# Shaping a minibinder against a Catalimonadaceae response regulator

A phenylalanine, one helical turn from a lysine, marks one end of the binding site on this response regulator from Catalimonadaceae. The site runs along that helix and onto neighboring loops, and the sequence shown may be just one domain of the protein. All structures and binding effects described here come from computation, not from experiments.

Target: MNKLKKVWVIDDDPINNIVFKKLSKFTDFSDEIIDFVNAIDALDSFQQILDRDEILPEAIFLDIRMPIVSGWDFMDRLQDIDSPKMETTTIYMLTSSSDQSDIHRAKHHSYIEDYIVKPITVDKLKEIKQRHQQSGEQSE

Starting binder, 63 residues: MSSEDESEAEKILRVLKEILIELLKLMDDDDGDDPSSDEDFRLVQVIYYVYQYFKKRIKRRRQ

A model of the two together, with the target as the first chain:
Amino acid sequence: MNKLKKVWVIDDDPINNIVFKKLSKFTDFSDEIIDFVNAIDALDSFQQILDRDEILPEAIFLDIRMPIVSGWDFMDRLQDIDSPKMETTTIYMLTSSSDQSDIHRAKHHSYIEDYIVKPITVDKLKEIKQRHQQSGEQSE
Amino acid sequence: MSSEDESEAEKILRVLKEILIELLKLMDDDDGDDPSSDEDFRLVQVIYYVYQYFKKRIKRRRQ
């Protein structure tokens, strides 16, 4: 199974980011994990990658509830950018499962692949890894 | 004093955070022979779930 090359995790709770990194190492999920504790730094990095015509992450795991700039604000900003290069980036929203309106909104958002209830599990990460492998292997 | 001290929930949250950080550090120092197991992550997940519970309670209930 081929692992991903670059993945982002964006969550204002640094514990979630640390857990994600440990899970990634344990499951051989990705070569590189870049973590952000706020959406502003993540948006700045995303824009710089686009400006420099560099390779975007294959997946972004994005917390919904963050102060100042929420996960939804982050998604709105990505839609405003609307670069065709973003089609190679898969976005997973992270939720604490307490708000069904967030889940409903995520299901109707064209850029969002899925939502994941925190805490992220080993099994869920393995499942996502397989999705990316299948997506890259189209059968006739 | 005028308000209750740092609430018990806030004290519990801080302790849980410290426990999680130390546990995760112990799991990280070994890219060696016996890397973290599913049981280690099960423990982290339980503690993290309790941590999230108190974190939500503090945000909802008190300021």

Each design makes replacements in the binder and is compared with the template, the best design so far.

## Along the target helix

Q: Binder L20 rests on target I15, while binder D28 forms a salt bridge with target K22. What does L20V/D28S do?

A: It ranks worse and is set aside. No reliable pose emerges, so the new contacts are unknown. Lost packing or the lost charge pair could be responsible, but the two replacements cannot be separated.

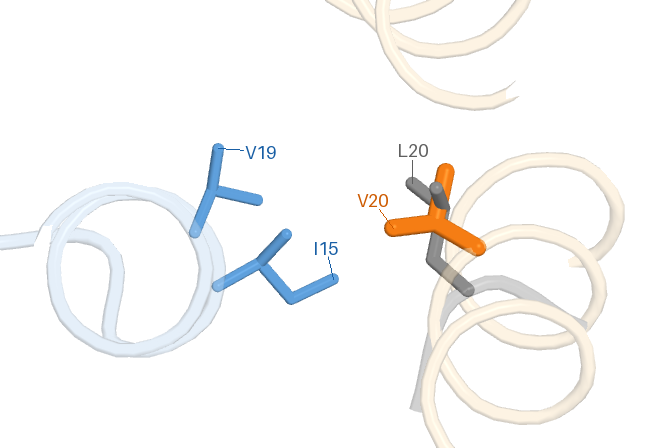
L20V beside target I15 and V19, with the old side chain gray, the new one orange and target residues blue. In every panel, a dashed line is a polar contact in that particular model; the discussion ignores those that don't recur across predictions.

Q: Binder V44, on the second helix, only grazes target V19. How does V44F fare?

A: It comes out ahead in the prediction and becomes the template. F44 packs against V19, probably filling space that valine cannot reach. Binder M27 and P35 also meet target F26, and binder Q52 meets target P119, while binder L20 leaves target I15.

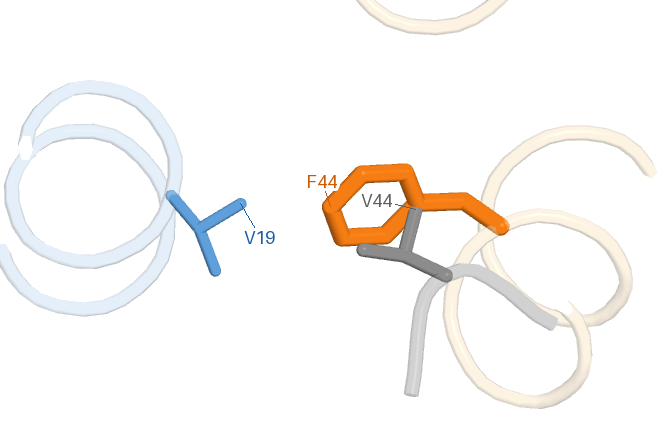
V44F with target V19.

Q: Binder L24, on the first helix, lies against target K22. What follows from L24N?

A: The design is a better predicted binder, and N24 is kept. It contacts target I18 and K22 and hydrogen-bonds to the lysine, something leucine's side chain cannot do and a plausible source of the gain. Binder F41 and F44 now also pack on K22, although binder M27 and P35 leave target F26.

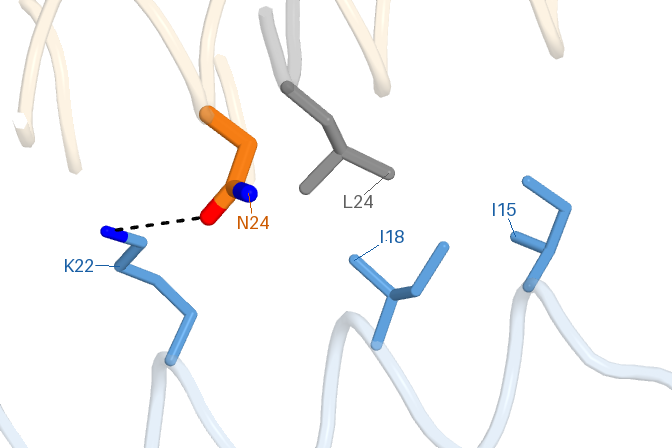
L24N with target I15, I18 and K22.

## Between the helix and the loops

Q: Binder Y48 covers target I15, N16, V19 and P119 and hydrogen-bonds to N16. Binder K56 hydrogen-bonds to target S96 and K118. What is the effect of Y48A/K56E?

A: The pair is predicted to be advantageous, and both replacements enter the template. A48 retains contact with V19, and E56 hydrogen-bonds to target S96 and S98. Alanine may relieve crowding, or glutamate may better suit the serine loop and nearby K118, but neither can be credited alone.

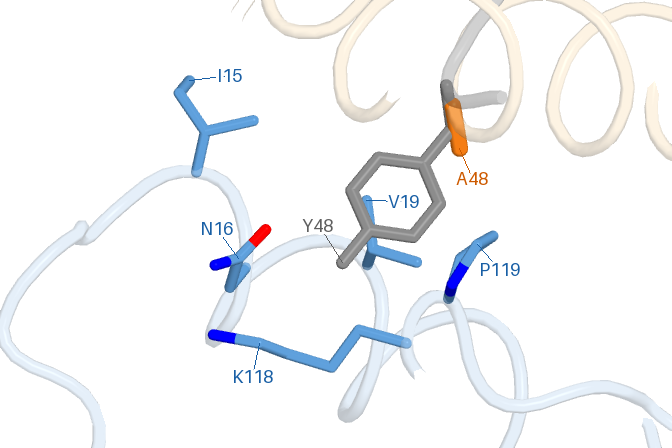
Y48A with target I15, N16, V19, K118 and P119.

Q: Binder K55 makes a salt bridge with target D13. How does K55I compare?

A: It ranks about level, leaving the template unchanged. Isoleucine hardly reaches D13, which suggests that this charge pair adds little overall.

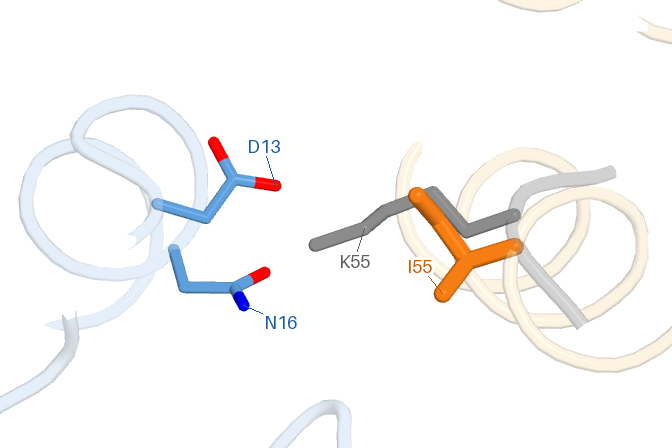
K55I with target D13 and N16.

## The hydrophobic patch

Q: Binder F44 now sits against target V19, K22 and L23. What happens with F44N?

A: It ranks far worse, so F44 stays. Asparagine only brushes V19, and the hydrogen bond from binder N24 to target K22 disappears. A short polar side chain probably leaves this nonpolar surface poorly covered.

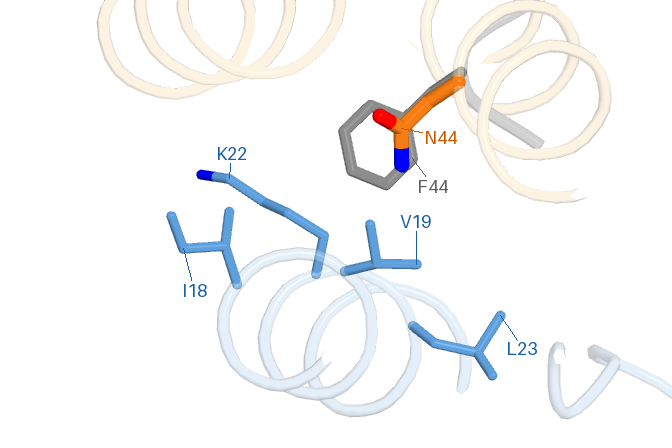
F44N with target I18, V19, K22 and L23.

Q: Binder F41 contacts target K22, L23, F26 and V122. Where does F41I rank?

A: It ranks better and is carried forward. I41 holds the first three contacts, while binder Q45 gains packing on target T121 and V122 and a hydrogen bond to the V122 backbone. The smaller side chain may let the second helix settle closer there.

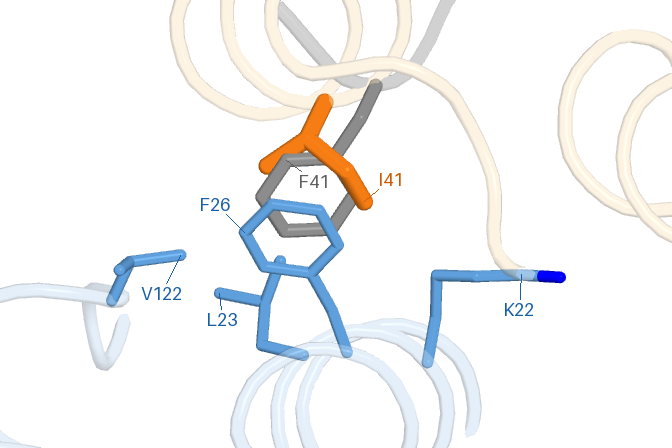
F41I with target K22, L23, F26 and V122.

## The target loops

Q: Binder Q52 leans on target K118 and P119. What does Q52E bring?

A: The prediction hardly moves, and Q52 remains. Glutamate packs on the same residues without forming a salt bridge to K118, so its similar shape may matter more than its charge.

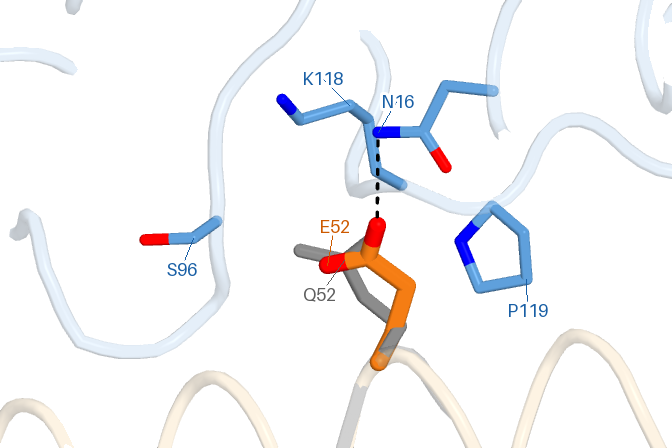
Q52E with target N16, S96, K118 and P119.

Q: Binder K59 skims target R65, S96 and S98. How does K59R do?

A: It is predicted to be tolerated, but is not adopted. Arginine hydrogen-bonds to target S97 while bringing its positive charge close to R65, and these effects may cancel.

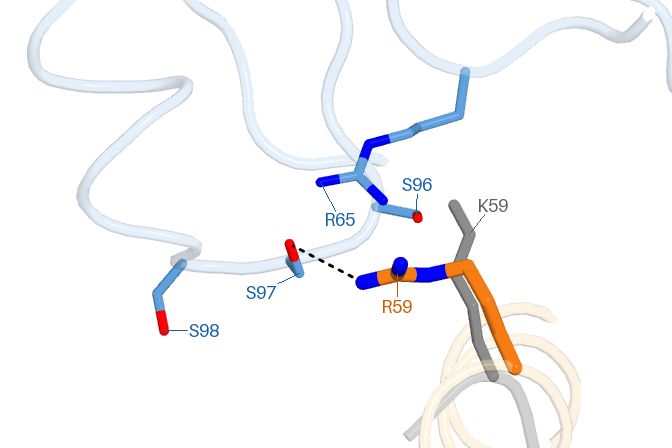
K59R with target R65, S96, S97 and S98.

## The binder's first helix and loop

Q: Binder M27 rests against target K22. What comes of M27I?

A: The design ranks much the same, and the template keeps M27. The I27 backbone hydrogen-bonds to K22 and binder D29 forms a salt bridge with it, while binder N24 loses its hydrogen bond and D28 its salt bridge. The lysine seems simply to exchange partners.

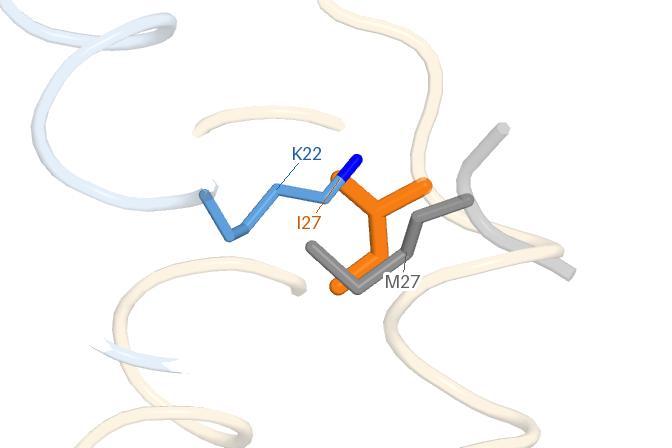
M27I with target K22.

Q: Binder L20 now makes only glancing contact with target I15. What is the result of L20Y?

A: This is a far poorer predicted binder and is dropped. Tyrosine packs on target I15 and V19, but binder I41 loses target K22 and binder Q45 loses target T121. The bulky ring may push the second helix out of its favored position.

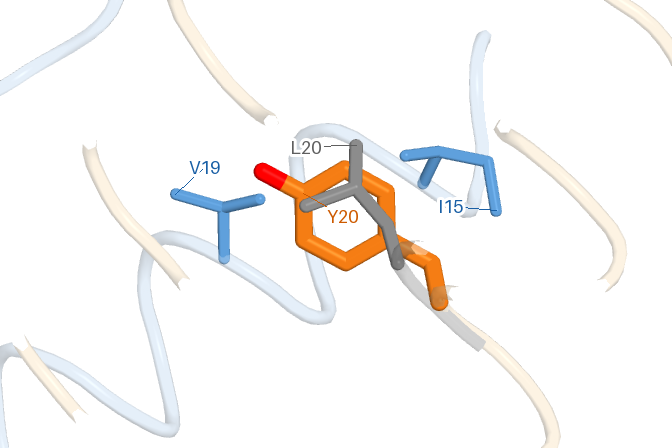
L20Y with target I15 and V19.

Q: Binder D33 lies in a loop, with no lasting target contact. Does D33G matter?

A: It is about neutral in the prediction and is not retained. Glycine makes no steady contact either, which probably explains the result. A salt bridge appears between binder D28 and target K25, without evident benefit.

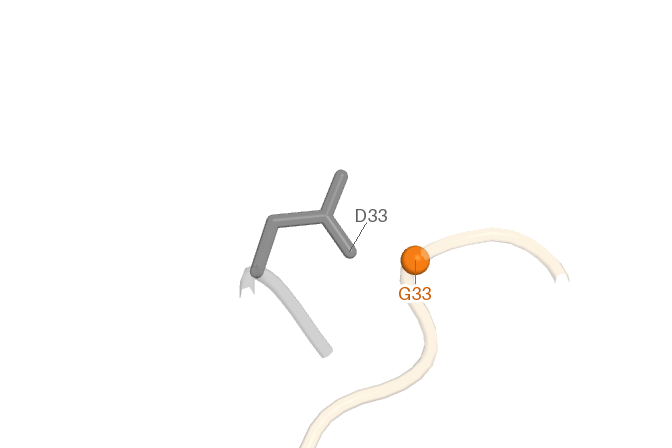
D33G, with the old binder laid onto the new pose and no target residue near enough to draw.

Q: Binder V15 likewise has no consistent target contact. What about V15I?

A: The ranking is essentially unchanged, and valine stays. The added carbon brings no stable contact, so it presumably has little bearing on the interface.

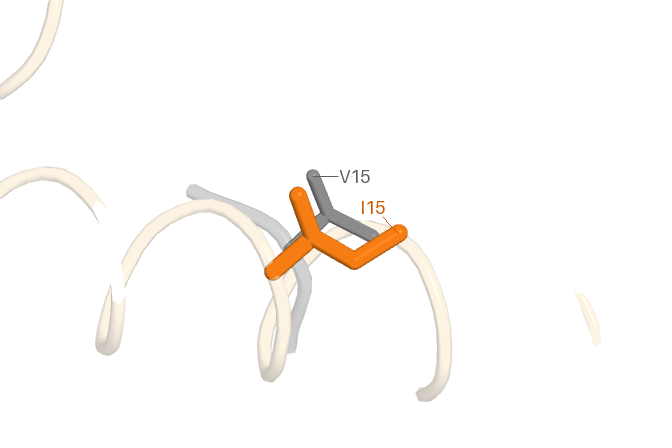
V15I, with no target residue close enough to show.

## The face of the binder's second helix

Q: The ring of binder F44 spans target V19, K22 and L23. How does F44S fare?

A: It comes out far behind in the prediction and is discarded. Serine has no steady target contact, binder N24 loses its hydrogen bond to K22, and binder I41 loses its packing there. Binder L20 moves against target I15 and V19, apparently too little to make up for the missing ring.

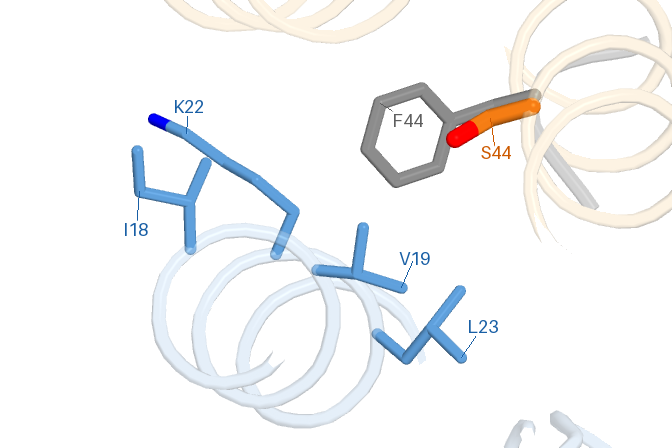
F44S with target I18, V19, K22 and L23.

Q: Starting from the same F44 contacts, what does F44L do?

A: It is predicted to be tolerated, with no gain to displace F44. Leucine packs on target K22, which binder I41 releases, and binder L20 meets target I15. Together with the valine, asparagine and serine results, this suggests that position 44 needs hydrophobic bulk but not necessarily a ring.

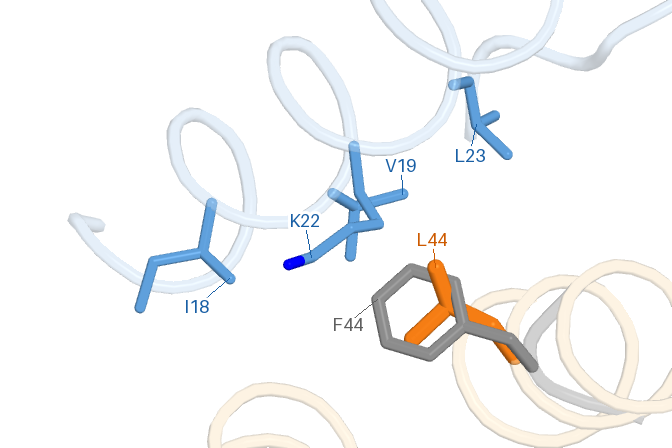
F44L with target I18, V19, K22 and L23.

Q: Binder K55 pairs with target D13 but also lies near the positive target K118. What is the effect of K55T?

A: It ranks about even, and the template stands. Threonine makes no lasting target contact. As with isoleucine, losing the attraction to D13 may be offset by relief from repulsion with K118.

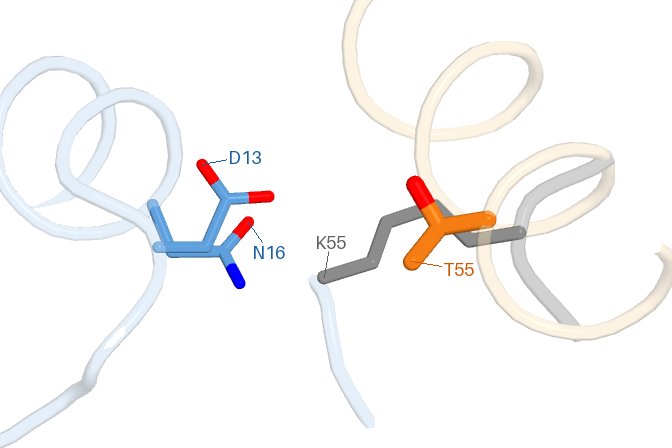
K55T with target D13 and N16.

## The whole interface

The best design carries L24N/F41I/V44F/Y48A/K56E. It is a far better predicted binder than the starting sequence, and its interface is modelled with confidence.

Final binder: MSSEDESEAEKILRVLKEILIELNKLMDDDDGDDPSSDEDIRLFQVIAYVYQYFKERIKRRRQ

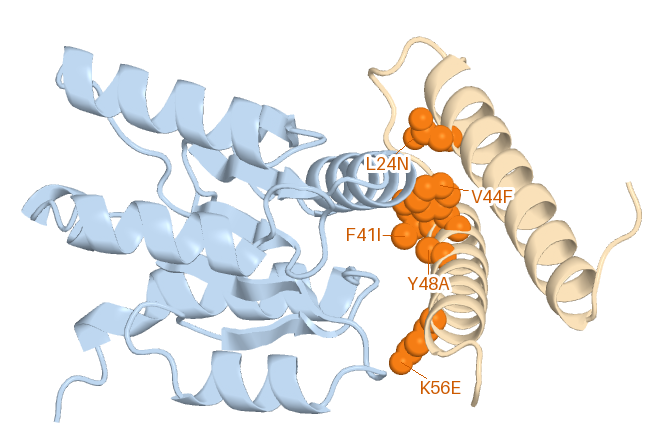
The final complex, with the target pale blue, the binder pale orange and side chains that differ from the start as orange spheres.

The predictions favor covering target V19, L23, F26 and the nonpolar stem of K22 with well-fitted hydrophobic side chains. That means phenylalanine or leucine at binder position 44, and isoleucine over phenylalanine at 41, with binder Q45 reaching the backbone of target V122. They also favor a polar partner for target K22, supplied by binder N24 alongside the D28 salt bridge.

Toward the loops, a small A48 and an acidic E56 are favored as a pair. Binder Y49 and Q52 rest on target P119, and binder Y51 hydrogen-bonds to target D13, although the tyrosines at 49 and 51 are never varied. Binder positions 15, 27, 33, 52, 55 and 59 accept the replacements tried with little predicted effect.

The predictions argue against small polar residues at binder position 44, tyrosine at 20, and the combination L20V/D28S.